The target is a DUF4878 domain-containing protein from Bacteroidales.

Target sequence: MTSCSGKERAITQSTIAFLDAYFKTDYALAGTFCTQPMATELKEMLKSVESLDPVVKQMLIAQSKEIKTEILSVEKFKGSDSARVDYRVIMPKGSTPLEKSLSLVKENKEWRIAGLGK

Starting binder sequence: MLSEFERAFARGDPEAVVEALREAIRNFPSSPDERRELLEFFDEYKNHFARAFAFLAQMFQDLSPDQLGWFAEFFFETALRHIRRRRRDRGD

Predicted structure:
Amino acid sequence: MTSCSGKERAITQSTIAFLDAYFKTDYALAGTFCTQPMATELKEMLKSVESLDPVVKQMLIAQSKEIKTEILSVEKFKGSDSARVDYRVIMPKGSTPLEKSLSLVKENKEWRIAGLGK
Amino acid sequence: MLSEFERAFARGDPEAVVEALREAIRNFPSSPDERRELLEFFDEYKNHFARAFAFLAQMFQDLSPDQLGWFAEFFFETALRHIRRRRRDRGD
């Protein structure tokens, strides 16, 4: 069965856009790819970052720009509007990459990030 | 040391995280003057650094010791660059 590439492409595109925004601490943009409950969580993360002294916030933001992600696998669950993506978080200087997952649901014909997993 | 830093980071204990950072500064390969200024800078912004590390724990959920080291090293280098800019702006 090799027929999943188009659906997997949409899931992958949504995930890449989300992860790029999320790990750059652009939670307003990241929230636009999410379900409403997830977007609400990201608003709280944005408040947390915005509460920092500008000097410390700038250091955090500058460091976050060095983070990269790679999609490892996409699993769409047949008979449902849900999916899981496994991805890797890569930091410079030879750090061991962190492997994580997230979940998506299809809402109004769009794949939206619904949860951050391990 | 990394074990204590990792446990403090995972607990989200802001003061423990800051104290782990202060200990790391003592071992950072820099001049004594730069270490002193870095310690003064971290002490000035102590609660904000603790909140920044708690935020990183939330964002990544788990970090390995070498990833924590990367964040610490990057913060030190960025803080030094900031301190040096402050001195130029004051005419030091």

All structures and binding outcomes here are predictions, with no affinity measurements behind them.

## Candidate 1: D66→E

The first change, D66→E in the binder's fourth helix, was neither favored nor disfavored by the calculation. The aspartate had rested against target S95 and hydrogen-bonded to the backbone of target T96. Glutamate, one carbon longer, only grazed S95. Binder W70 also lost touch with target I67, and binder E73 gave up its salt bridge to target K93. These losses carried no apparent cost, and the starting design remained the incumbent.

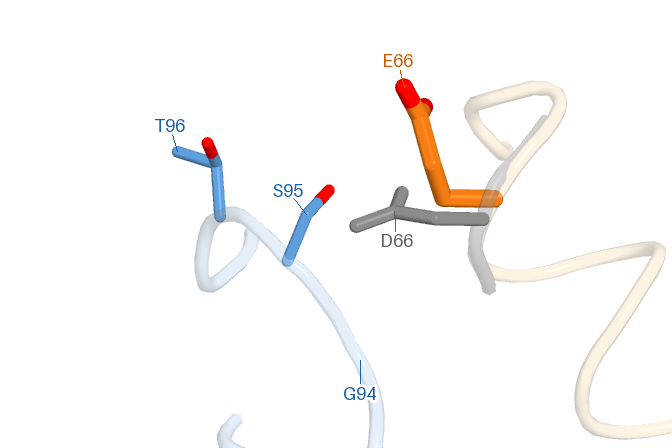
D66→E beside target G94, S95 and T96, with the old side chain in gray, the new one in orange and target residues in blue. These views use one predicted model apiece and draw its polar contacts as dashes; the discussion ignores those that don't recur across predictions.

## Candidate 2: F75→W

The calculation favored F75→W, also in the fourth helix. Phenylalanine had sat against M59 and L60 on a target helix, and tryptophan kept those partners while reaching target V56 as well. The larger ring probably covered this hydrophobic patch more completely. This candidate became the incumbent, carrying W75 forward.

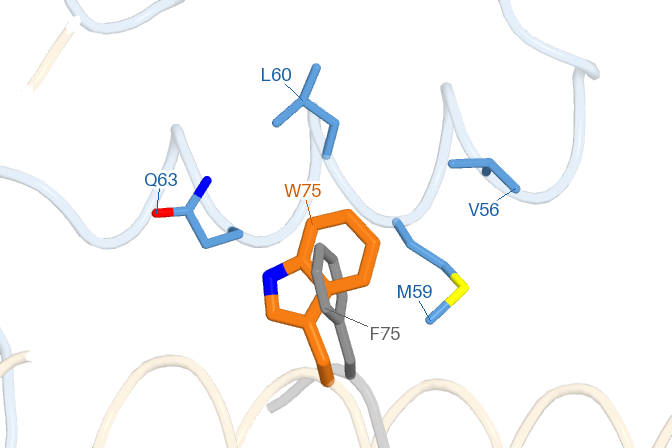
F75→W with target V56, M59, L60 and Q63.

## Candidate 3: D66→Y

D66→Y was strongly disfavored. Where aspartate had met the target loop at S95 and T96, tyrosine found no consistent partner. The missing hydrogen bond is unlikely to be the whole explanation, since glutamate had lost it without penalty. A bulky ring may simply be a poor fit beside this loop, where either acidic residue could be accommodated. The incumbent kept D66.

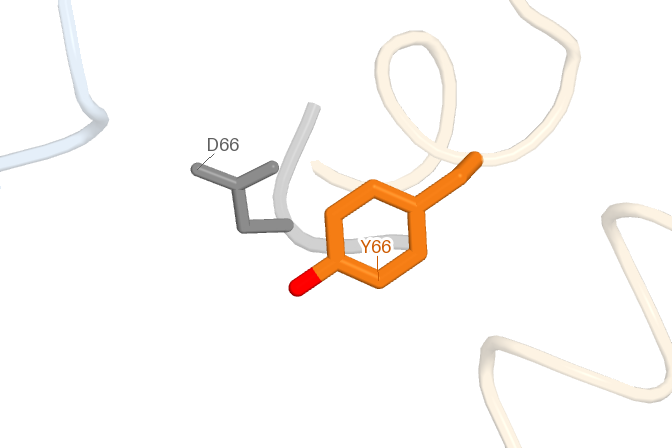
D66→Y, with the old binder laid onto the new pose and no target residue near enough to draw.

## Candidate 4: Q58→I

In the binder's third helix, Q58→I left the prediction essentially level. The incumbent's glutamine only brushed target Y22 and M45, and isoleucine just skimmed M45. Hydrophobic side chains generally help when they become buried, and this one seemed too peripheral for that. The change was not kept.

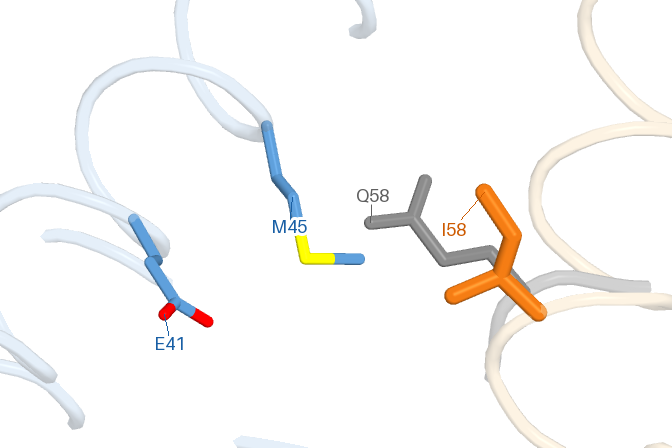
Q58→I near target E41 and M45.

## Candidate 5: Y45→F

Removing a hydroxyl from the third helix with Y45→F made no real difference to the calculation. Both rings lay against target D53, V55 and V56, suggesting that the hydroxyl contributed little to this contact. The incumbent retained its tyrosine.

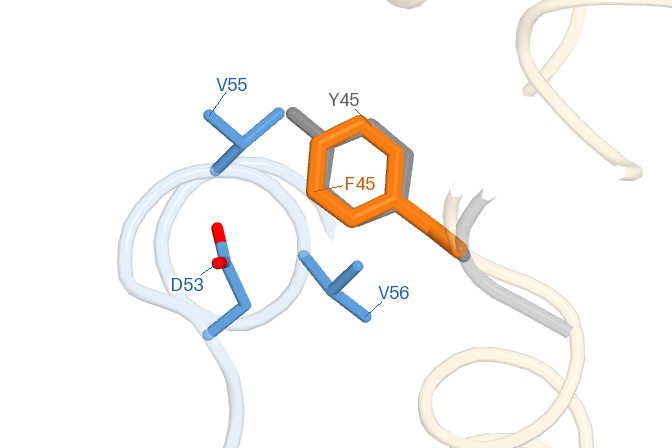
Y45→F against target D53, V55 and V56.

## Candidate 6: L63→F

L63→F, in the loop between the binder's third and fourth helices, was disfavored by the calculation. Locally it looked like a gain: leucine had only light contact with target M91 and L98, while phenylalanine pressed against both. Binder M59 also picked up target M45.

However, binder F60 lost its contacts with target V89, M91 and L98. The new ring appears to have competed for a surface that a neighbor already occupied, and L63 stayed.

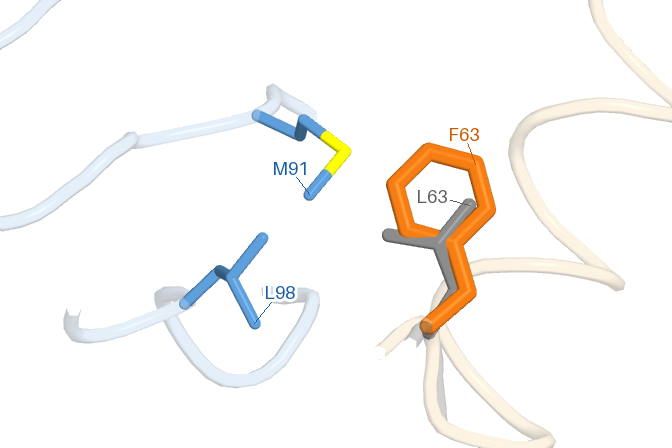
L63→F beside target M91 and L98.

## Candidate 7: W75→G

The calculation disfavored W75→G, which removed the side chain altogether. Tryptophan's coverage of target V56, M59 and L60 gave way to faint contact with target M59 and Q63. Further off, binder F60 lost target V89, and binder D66 lost target S95.

Together with the earlier phenylalanine comparison, this suggested that the patch rewards a large hydrophobic surface. Glycine also tends to destabilize helices, which may have added to the cost. W75 remained in place.

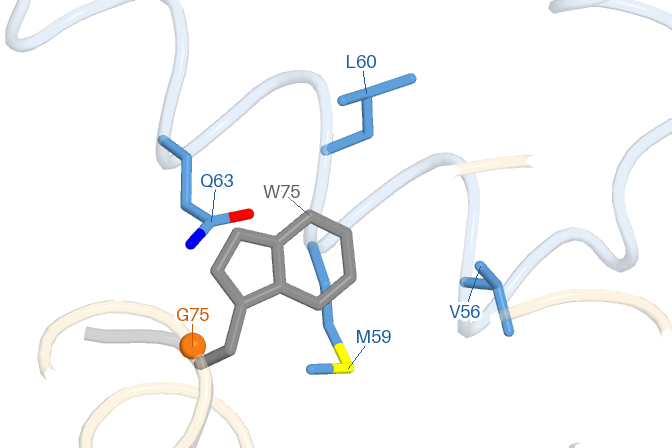
W75→G facing target V56, M59, L60 and Q63.

## Candidate 8: Y45→K

Y45→K came out about even with the incumbent. Lysine gave up the tyrosine's contact with target V55, stayed against target D53 and V56, and formed a salt bridge with D53. Binder R51 also gained a hydrogen bond to target S51. The new polar contacts may have offset the lost ring, so this position did not seem to require an aromatic residue. Y45 was retained.

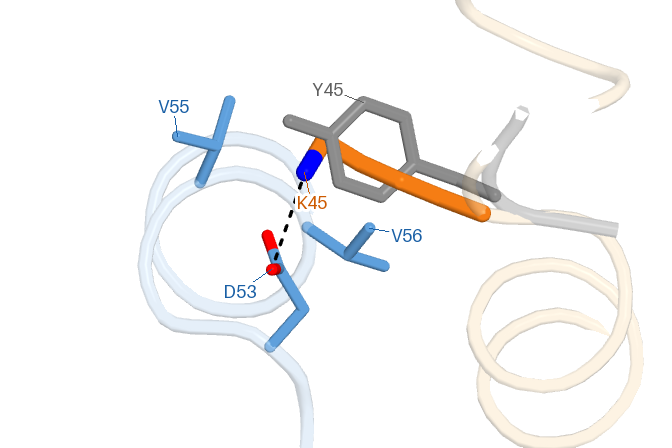
Y45→K with target D53, V55 and V56.

## Candidate 9: F74→Q

The fourth-helix change F74→Q was disfavored. Phenylalanine had spread across A62, Q63 and E66 on the target helix, whereas glutamine reached only Q63. Next door, binder W75 lost target L60, although binder R51 gained a hydrogen bond to target S51. Even polar residues such as glutamine and glutamate offer nonpolar carbons for a ring to lie on, and a flexible amide probably covered them less well. The change was dropped.

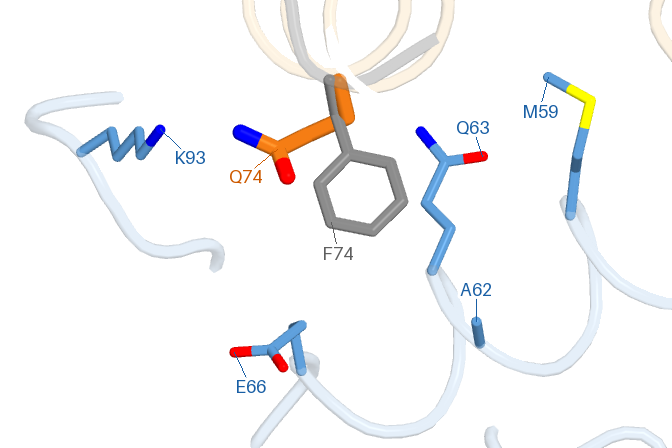
F74→Q among target M59, A62, Q63, E66 and K93.

## Candidate 10: F74→M

With F74→M at the same position, the candidate was heavily disfavored by the calculation. Methionine held on to target Q63 and E66 but missed A62. The flanking tryptophans suffered too, with binder W70 losing target Q63 and binder W75 losing target V56.

Hydrophobicity alone was evidently not enough, so the ring's flat, rigid shape may be what matters. The contacts do not explain why methionine fared worse than glutamine. F74 stayed.

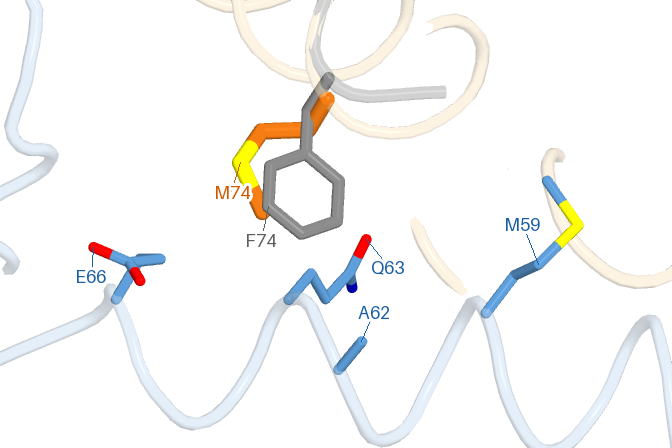
F74→M alongside target M59, A62, Q63 and E66.

## Candidate 11: F74→K

F74→K was also disfavored by a wide margin. Lysine touched target Q63 and formed a salt bridge with target E66, but it too left A62 uncovered. Elsewhere, binder Q67 gained contact with target S95, and the backbone of binder F71 hydrogen-bonded to target Q63. Binder Y45 lost target V55, and binder D66 lost its bond to the target T96 backbone.

Exposed salt bridges often yield little because both charges are already well solvated by water, and this one apparently could not replace the ring. The incumbent was unchanged.

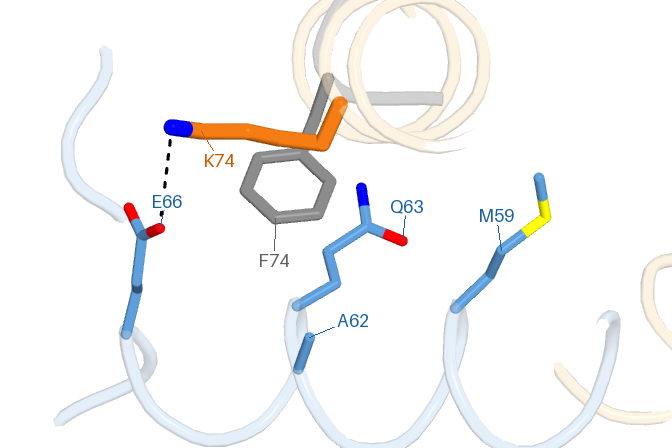
F74→K with target M59, A62, Q63 and E66.

## Candidate 12: R51→K

The calculation was indifferent to R51→K in the third helix. Arginine had hydrogen-bonded to the backbone of target S51, while lysine leaned against target L52 instead. The swap preserved the positive charge and seemed to trade one modest contact for another. It was not adopted.

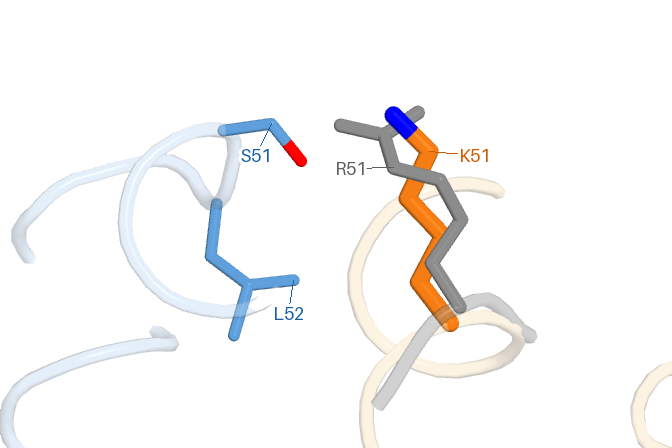
R51→K next to target S51 and L52.

## Candidate 13: D62→N

Neutralizing a charge in the binder's loop with D62→N moved the prediction neither way. Aspartate and asparagine each made only glancing contact with target L98, so the charge probably had little to do with the interface. The incumbent kept D62.

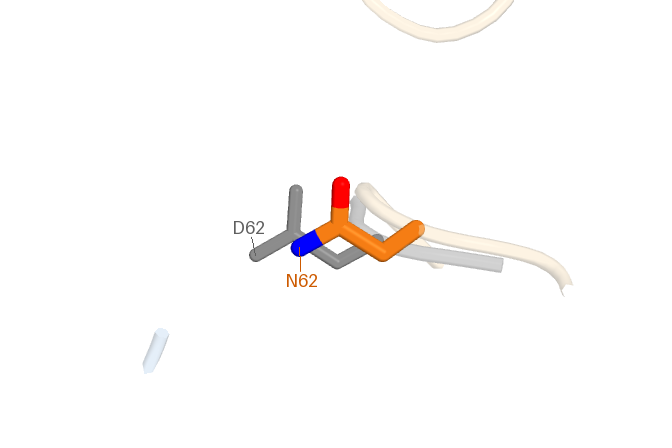
D62→N, with no target residue close enough to be shown.

## Candidate 14: Q67→W

Q67→W, in the fourth helix, was no more favored than the incumbent. Glutamine had contacted target M91 and hydrogen-bonded to the backbone of target T96. Tryptophan preserved both interactions and extended to target V89, I90 and L98, while binder D66 lost its own bond to the T96 backbone.

That loss may have offset the broader packing, though the contacts do not settle it. Touching more of the target did not by itself improve the prediction, and Q67 remained.

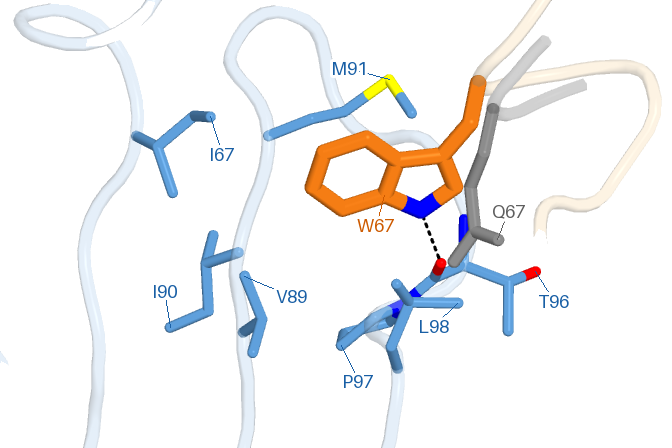
Q67→W among target I67, V89, I90, M91, T96, P97 and L98.

## Candidate 15: A79→L

Enlarging a small fourth-helix residue with A79→L was disfavored by the calculation. Leucine turned alanine's marginal contact with target M59 into a firm one, and binder R51 gained a hydrogen bond to target S51. But binder F41 lost target M59, and binder Y45 lost target V55 and V56. As with L63→F, added bulk seemed to displace residues that were already well placed. The alanine was kept.

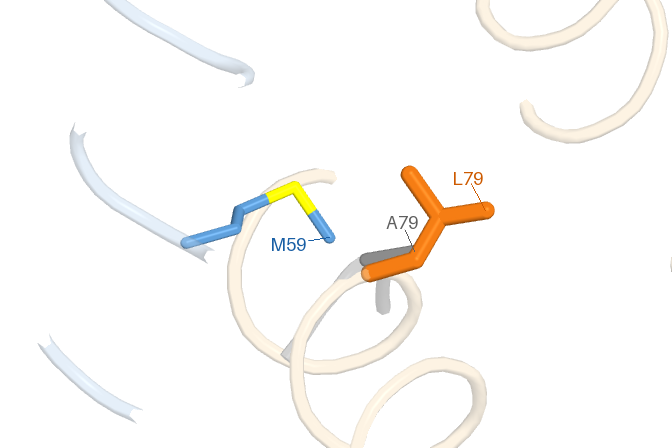
A79→L beside target M59.

## Candidate 16: F60→Y and D66→E

This candidate combined F60→Y in the third helix with D66→E in the fourth, and the calculation favored it. Tyrosine kept the phenylalanine's contacts with target F23, I67, V89 and L98, along with a backbone hydrogen bond to target K100, but lost target M91. Glutamate preserved the aspartate's contact with target S95 and its bond to the target T96 backbone, and added a further hydrogen bond to T96.

D66→E alone had been neutral, but that was on the starting design, and F60→Y was never tried alone. The gain therefore cannot be assigned to either change. Both passed into the new incumbent.

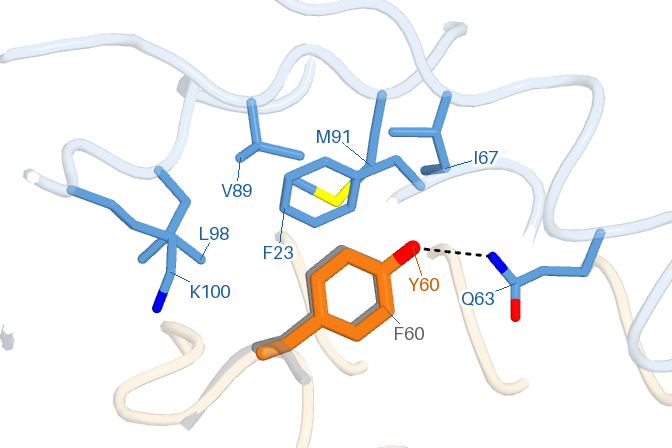
F60→Y, one of the paired changes, with target F23, Q63, I67, V89, M91, L98 and K100.

## Candidate 17: F55→L

F55→L, in the third helix, was favored over the incumbent. Phenylalanine had touched target Y27, M45, V49 and L60, while the smaller leucine kept only Y27 and M45. Binder Q58 now settled against target M45, and the backbone hydrogen bond to target K100 passed from binder Y60 to binder M59.

One reading is that the smaller side chain let this end of the helix seat more comfortably, outweighing the contacts it gave up. The candidate became the incumbent, with L55 added to the earlier changes.

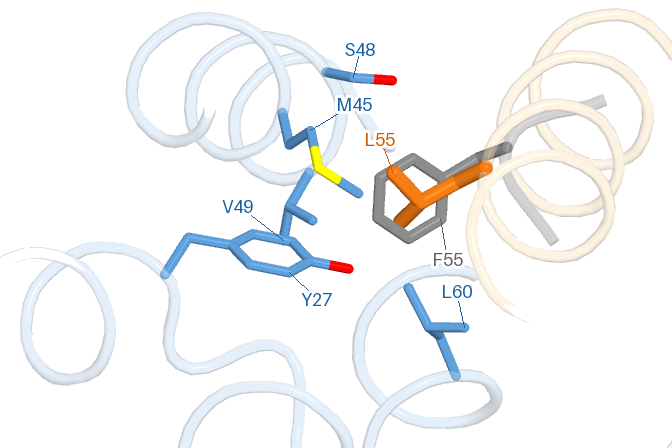
F55→L with target Y27, M45, S48, V49 and L60.

## Candidate 18: R51→K and T78→E

Pairing R51→K in the third helix with T78→E in the fourth drew no preference from the calculation. This time lysine kept the arginine's hydrogen bond to target S51 and also touched target L52. Glutamate lay against target M59, as threonine had, presumably through its nonpolar carbons. With the contacts so similar, the pair seemed tolerated without adding anything, and neither change was kept.

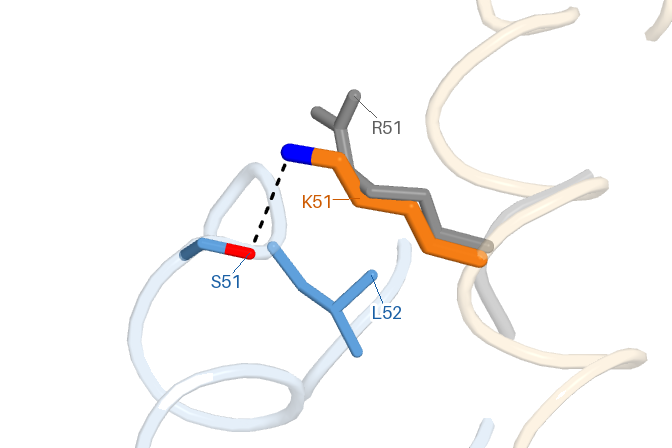
R51→K, one of the paired changes, beside target S51 and L52.

## The final design

The best design was candidate 17, carrying F55→L, F60→Y, D66→E and F75→W. The calculation strongly favored it over the starting binder and modelled its interface with confidence.

Final binder sequence: MLSEFERAFARGDPEAVVEALREAIRNFPSSPDERRELLEFFDEYKNHFARAFALLAQMYQDLSPEQLGWFAEFWFETALRHIRRRRRDRGD

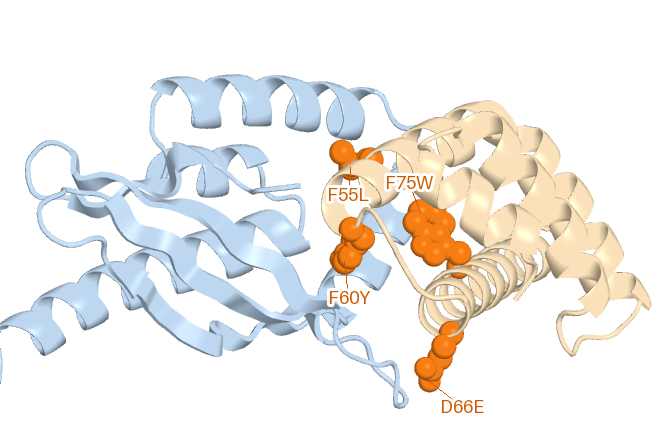
The final complex, with the target in pale blue, the binder in pale orange and the side chains that differ from the start as orange spheres.

## What this target wants

The predictions favor broad aromatic coverage of the target helix running from V55 to E66. Binder position 75 did best with tryptophan, over target V56, M59 and L60. Position 74 preferred phenylalanine, across target A62, Q63 and E66, to every flexible replacement tried, whether polar, hydrophobic or charged. Binder F41, H48, W70 and F71 also lined the modelled interface, but were never varied.

Nearby, the favored design placed an aromatic residue at binder position 60 against target F23, I67, V89, M91 and L98, and a leucine at 55 against target Y27 and M45. Position 66, beside target S95, accepted either acidic residue. Tyrosine at 60 and glutamate at 66 were favored as a pair, although the glutamate's hydrogen bonds to target T96 did not persist in the final model. Binder positions 45, 51, 58, 62, 67 and 78 tolerated the alternatives tried, with no predicted gain.

The calculations argue against tyrosine at binder position 66, against stripping the ring from 74 or 75, and against extra bulk at 63 or 79, where new contacts came at the expense of established ones. A new salt bridge or a larger side chain was never enough in itself, and predicted binding appeared to depend on how well each residue fitted alongside its neighbors.